Side-chain changes in a minibinder against a peptidoglycan binding-like protein

The target is the peptidoglycan binding-like domain-containing protein from Actinomadura craniellae.

Target sequence: MWQYILYADNNMLWSEVDCVFGGGTAAATRQWQRAEGLTADGVVGPNTRGRADNYLAANGTAVTYFGATGTLSFTRSSGAGYYYYNGIRITYNRSGGTLPGC

Starting binder: SREETIRELSAYMARLVRLLVAILSQVRDLEELERRYRAARELFERVAEKERRQVERDPELERALDRIVEEGRRGLRRGFEERYEEVARANN

Structure prediction before any mutation:
Amino acid sequence: MWQYILYADNNMLWSEVDCVFGGGTAAATRQWQRAEGLTADGVVGPNTRGRADNYLAANGTAVTYFGATGTLSFTRSSGAGYYYYNGIRITYNRSGGTLPGC
Amino acid sequence: SREETIRELSAYMARLVRLLVAILSQVRDLEELERRYRAARELFERVAEKERRQVERDPELERALDRIVEEGRRGLRRGFEERYEEVARANN
């Protein structure tokens, strides 16, 4: 999910979305954090996730992220911290996590 | 080109407003409707600020974005007011 947000906010090209949290993703994350007025540490921690949540709108289980250049649509599972994109379960990339379902 | 950028911004912001108005149109309680409207306004303004960062220091793009944002504000307000009146009538 996080790389999709970086793409939607014009910090990562679609061709750069590879489901690996490496140096390119860390650099794009720092770019995003600077634009949002956060500490630019390149780590998707609680403050970074909380700021990204400011761009979400929910309508029932449907959740939309409103990026600078496009939108991302997800289905939130009931009771769990999971989201679905095109029927594939995904999670936020948390500290030390890897994006599933890329 | 600058004209393509303006068209893309206008189309995107209009889509954002339509999605937010659709959310408001499902709300059946006046207090919740007012709360959702404030949240929708805040989200709209945050996206507008992101777009201002994208246009940088181009005075024509800045003026175009100002007009687009104002149109979006009016559209969101109309959607809220229409739903507010519908809910108020249903409660009478």

However plausible they look, all structures and binding effects described here are computed, not measured.

Round 1 changes the binder's L to M at position 20, and predicted affinity is lower. L20, on helix 1, only grazes target A57, yet the variant cannot be placed reliably on the target. Branched leucine may hold this edge in shape better than flexible methionine. The starting design remains the reference, the best so far and the basis for the next change.

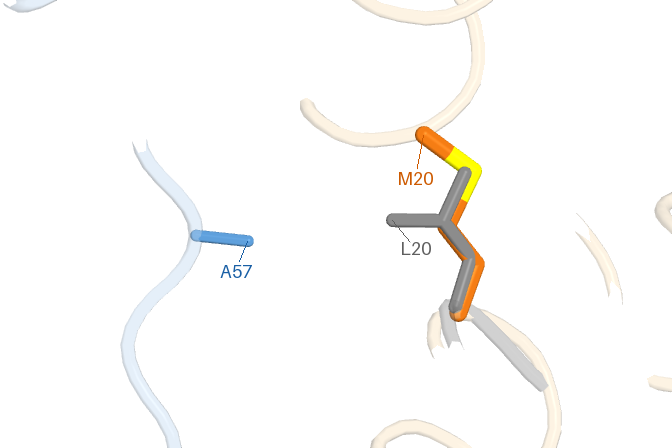
L to M at position 20 near target A57, overlaid on the reference pose, with the old side chain gray, the new one orange and target residues blue. In every panel, a dashed line is a polar contact in that particular model; the text counts only contacts that most of the models share.

Round 2 combines L to V at position 20 with R to N at position 36, and the pair ranks worse. In the reference, R36 on helix 2 hydrogen-bonds to the backbone of target A58. Both replacements are shorter and may fail to reach the target, but the variant's placement is uncertain and neither change can be blamed alone.

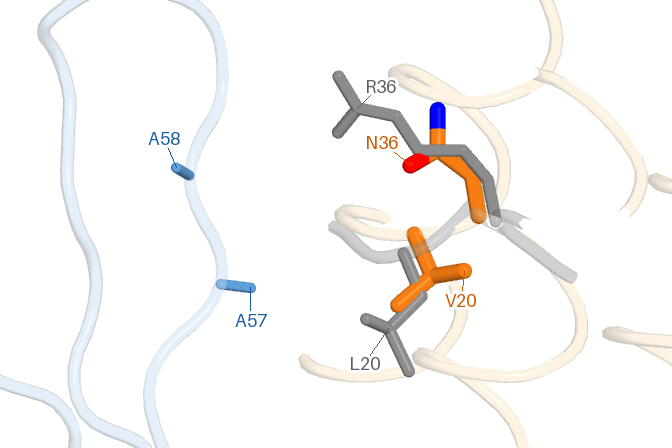
L to V at position 20 and R to N at position 36, overlaid on the reference pose beside target A57 and A58.

Round 3 tries K to Y at position 50, giving a poorer predicted binder. K50 forms a salt bridge with target D9, hydrogen-bonds to the backbone of F66 and lies against Y55 and A68. No dependable complex emerges with tyrosine, whose bulky, neutral ring probably cannot replace a slender chain with a positive tip.

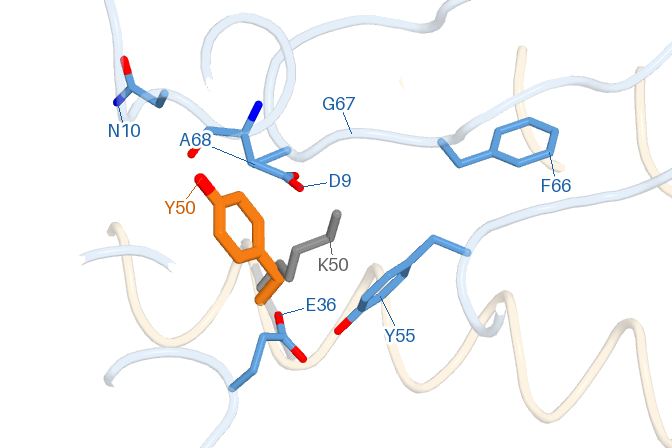
K to Y at position 50, overlaid on the reference pose near target D9, Y55, F66 and A68.

Round 4 changes A to E at position 22 and brings a predicted gain. Neither residue keeps a steady hold on the target. Elsewhere, binder Y12 gains contact with target F66 and binder Q54 with target A68, while binder R36 loses its hydrogen bond and binder L43 leaves F66. These shifts do not clearly explain the gain. E22 is carried into the new reference.

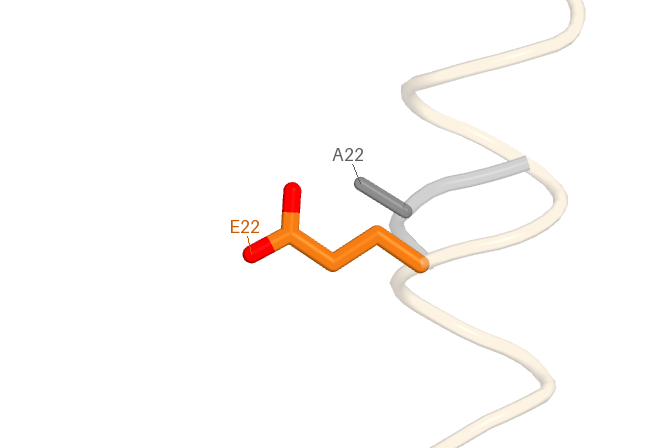
A to E at position 22, with no target residue close enough to draw.

Round 5 pairs V to A at position 47 with K to V at position 50, and the predicted loss is large. Valine at 50 can supply neither the salt bridge to target D9 nor the side-chain hydrogen bond to F66. Alanine at 47 shrinks a residue that lightly touches target Y55 and F66. Either could contribute, and the model finds no convincing arrangement.

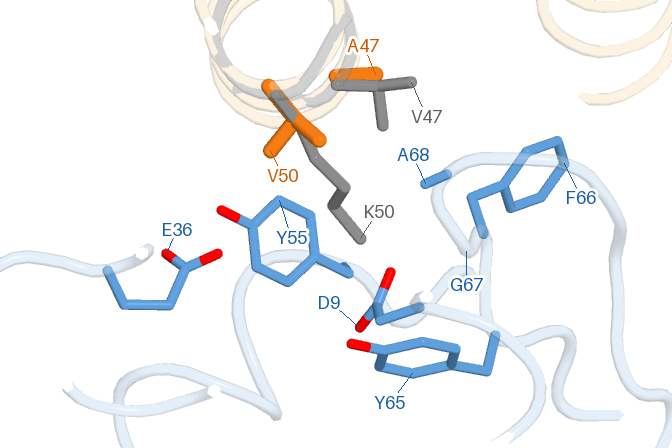
V to A at position 47 and K to V at position 50, overlaid on the reference pose near target D9, Y55 and F66.

Round 6 tests V to A at position 47 alone, and it ranks far worse. Even with K50 intact, the binder has no well-defined position. Valine's two extra methyl groups may fill space beside the target's aromatic rings or brace the binder's helices. A light contact need not mean a dispensable residue.

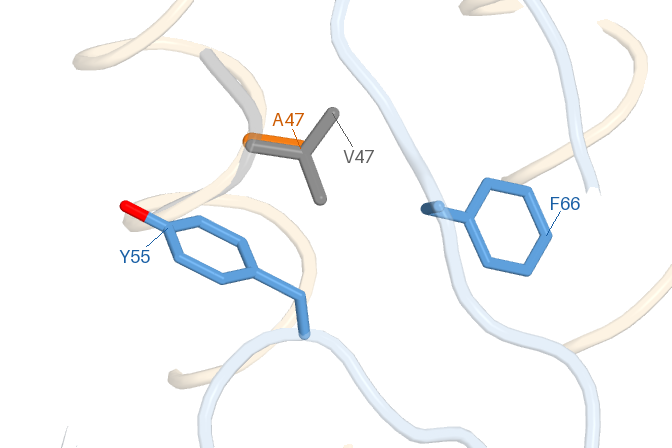
V to A at position 47, overlaid on the reference pose beside target Y55 and F66.

Round 7 changes Y to T at position 12 and R to H at position 46, leaving predicted affinity about the same. Y12 hydrogen-bonds to the backbone of target G67 and G70, whereas the shorter threonine only brushes that loop. H46 keeps contact with target N54 and adds Y55. Binder R15 also gains contact with target F66 and a hydrogen bond to S73, which may compensate. Neither change is kept.

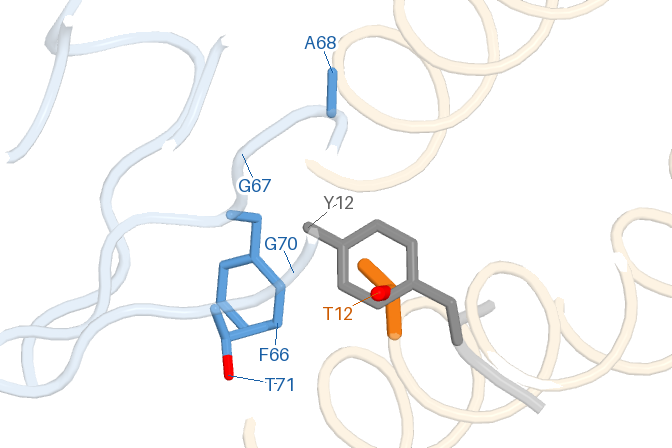
Y to T at position 12 beside target F66, G67, G70 and T71.

Round 8 makes two changes, L to T at position 43 and V to L at position 47. The result is much less likely to bind, by the model. L43 rests on target Y55, L56 and A57, a patch that smaller, polar threonine may cover poorly. Leucine might also crowd position 47, but the effects are not separated and the variant's geometry is uncertain.

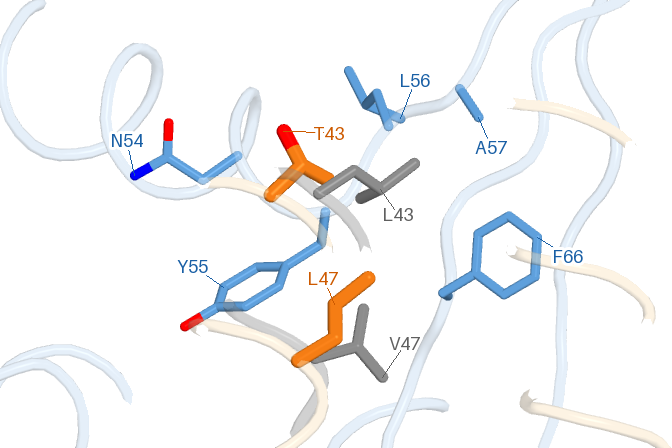
L to T at position 43 and V to L at position 47 near target Y55, L56, A57 and F66.

Round 9 applies K to Y at position 50 to the reference carrying E22, and predicted affinity is far lower. Again the binder cannot be placed with confidence, consistent with a need for lysine's pairing with target D9 and its hydrogen bond to the F66 backbone.

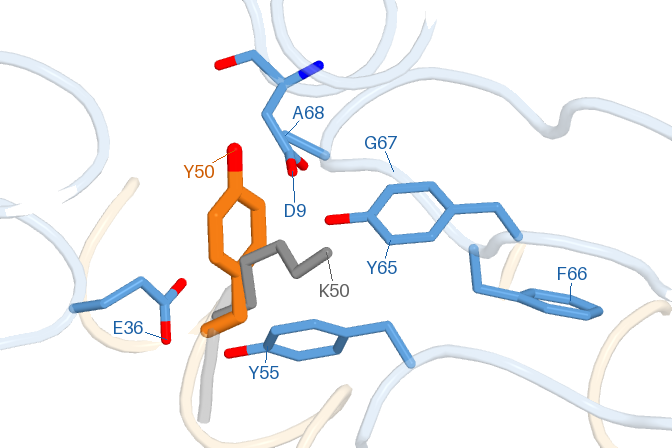
K to Y at position 50, overlaid on the reference pose near target D9, Y55, Y65 and F66.

Round 10 changes L to V at position 16, giving a far better predicted binder. Both side chains sit against target F66. With valine, binder Y12 leaves F66 and settles along target G67, A68 and T69, although binder L19 and L43 each lose some contact. The smaller hydrophobic residue may let helix 1 fit this loop more closely. V16 joins the reference.

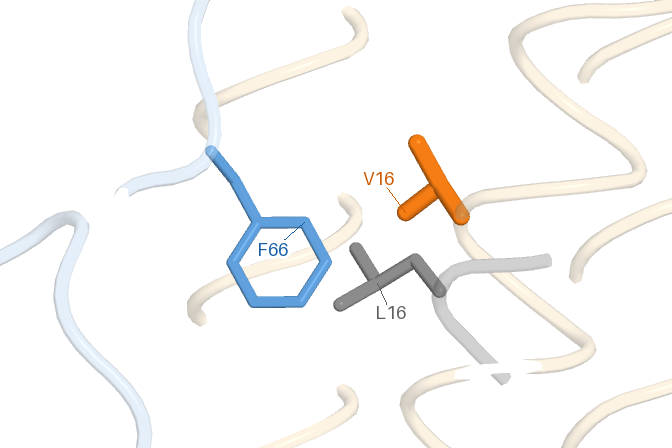
L to V at position 16 beside target F66.

Round 11 tries I to R at position 23, at a large predicted loss. I23 lies against target N59, and the variant yields no trustworthy complex. A long, charged side chain probably fits badly where a compact, nonpolar one sits, even though its partner is polar.

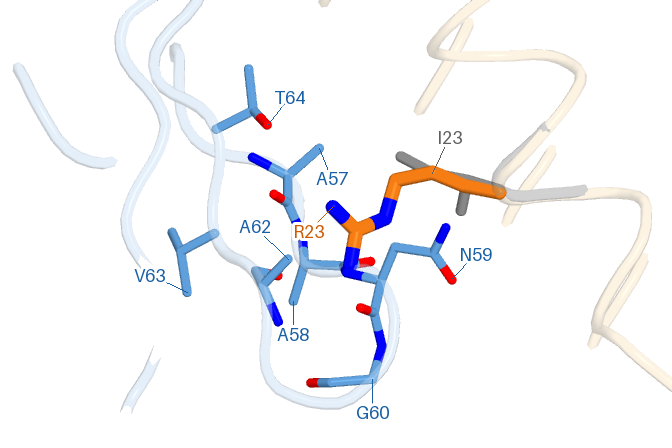
I to R at position 23, overlaid on the reference pose near target A57, N59 and T64.

Round 12 combines R to N at position 15 with E to M at position 51, and the design ranks better. Binder N15 gives up arginine's hydrogen bond to target T71 and its contact with N86. M51 touches target A68, as glutamate does, and its nonpolar chain may suit that methyl group better. Binder V47 now presses on target F66, and binder Q54 on A68. The credit cannot be divided, and both changes enter the reference.

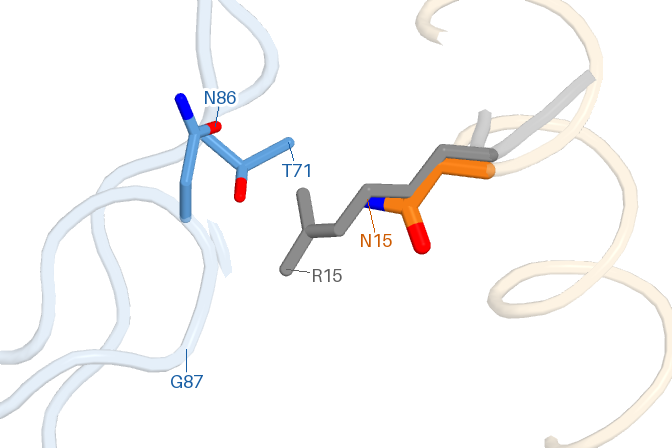
R to N at position 15 near target T71, N86 and G87.

Round 13 changes Q to R at position 54, and the ranking is essentially unchanged. Q54 hydrogen-bonds to target N10 and touches A68, while arginine bonds to target N11 and the backbone of D9. One set of polar contacts appears to substitute for another. The reference keeps Q54.

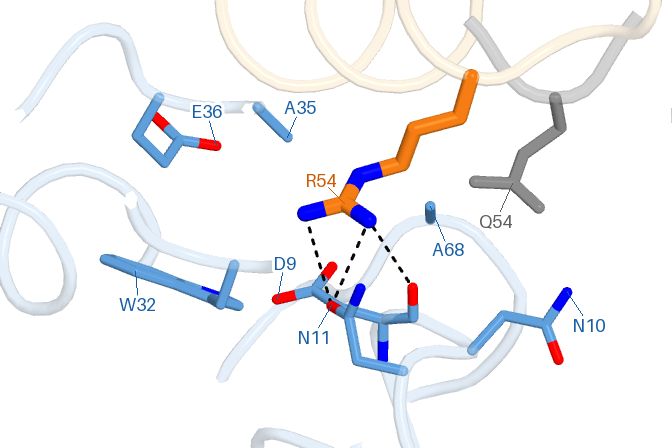
Q to R at position 54 near target D9, N10, N11 and A68.

Round 14 pairs K to M at position 50 with Q to I at position 54, producing a far poorer predicted binder. Methionine keeps contact with target A68 but loses the salt bridge to D9 and the hydrogen bonds to Y65 and the F66 backbone. Isoleucine loses the bond to target N10. Binder R46 leaves target N54 for D9, E36 and Y65, apparently without making up for the two lost polar tips.

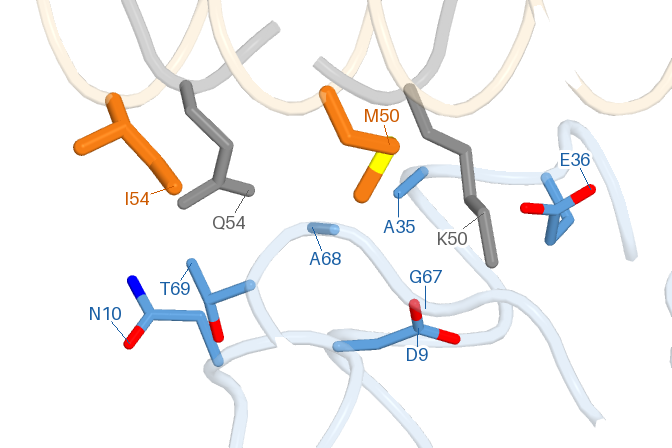
K to M at position 50 and Q to I at position 54 near target D9, N10 and A68.

Round 15 changes L to Y at position 19 and Q to M at position 54, and predicted affinity is lower. Y19 keeps contact with target F66 and adds T64, but binder L20 loses F66. M54 lies on target A68 and T69 without bonding to N10. Crowding by the ring, the missing hydrogen bond, or both could be responsible.

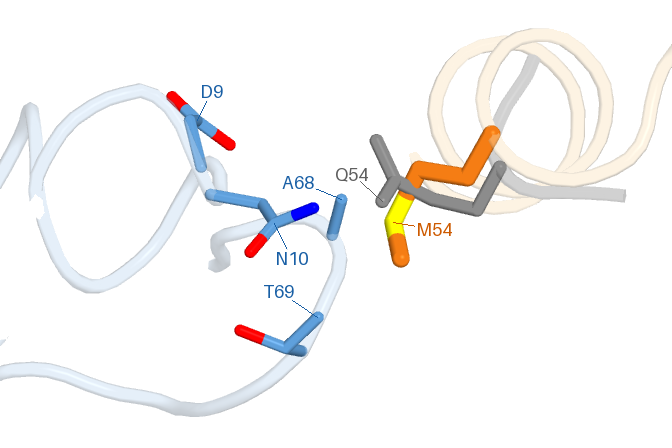
Q to M at position 54 near target N10, A68 and T69.

Round 16 tries R to I at position 36, which ranks far worse. In this reference R36 only skims target A58, and isoleucine makes no lasting contact. Binder Y12 loses some packing against target G67, but the contacts hardly explain so large an effect.

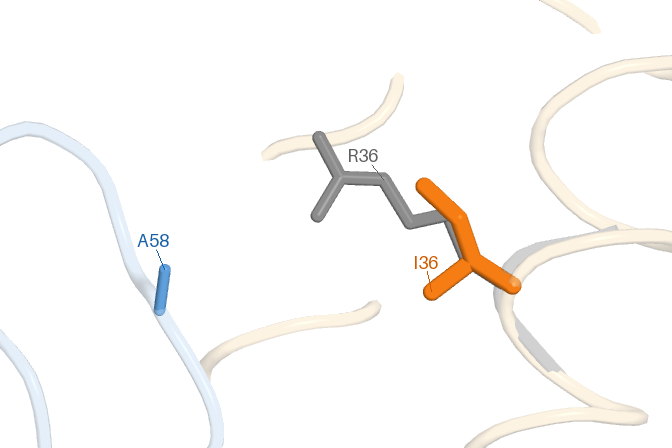
R to I at position 36 beside target A58.

Round 17 changes N to Q at position 92, with no clear predicted gain or loss. Neither amide engages the target steadily from the binder's terminal loop, so little effect is expected. N92 stays.

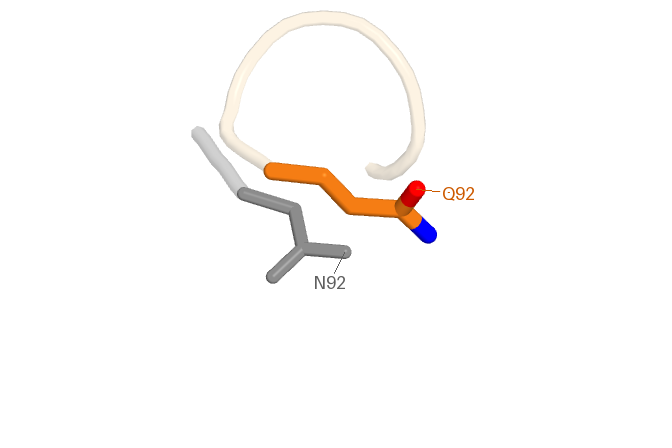
N to Q at position 92, with no target residue close enough to draw.

The best design overall comes from round 12 and carries N15, V16, E22 and M51. It is a far better predicted binder than the start, and its interface is modelled with confidence.

Final binder: SREETIRELSAYMANVVRLLVEILSQVRDLEELERRYRAARELFERVAEKMRRQVERDPELERALDRIVEEGRRGLRRGFEERYEEVARANN

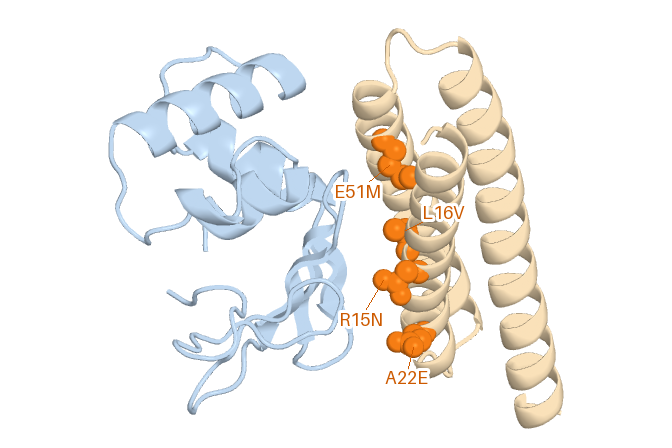
The final complex, with the target pale blue, the binder pale orange and side chains that differ from the start as orange spheres.

The predictions favor a binder that covers target F66 with aliphatic side chains from both helices: V16, L19, L20, L43 and V47, with L43 also meeting target Y55. Size matters at each site, since valine outranks leucine at 16 and alanine at 47, and leucine outranks methionine at 20. At the edges, binder I23 rests on target N59 and binder M51 on target A68.

Around this patch, the predictions favor polar anchors, chiefly binder K50 paired with target D9. Binder R53 forms a salt bridge with target E36, though it is never varied, and position 54 accepts glutamine or arginine, both hydrogen-bond donors. Binder Y12 follows the target loop from G67 to T71 and binder R46 meets target N54, but threonine and histidine together serve about as well. The changes to avoid, by the model, are an uncharged residue at 50, alanine at 47, arginine at 23 and isoleucine at 36. Threonine at 43 and nonpolar residues at 54 are also suspect, although they appear only alongside other changes.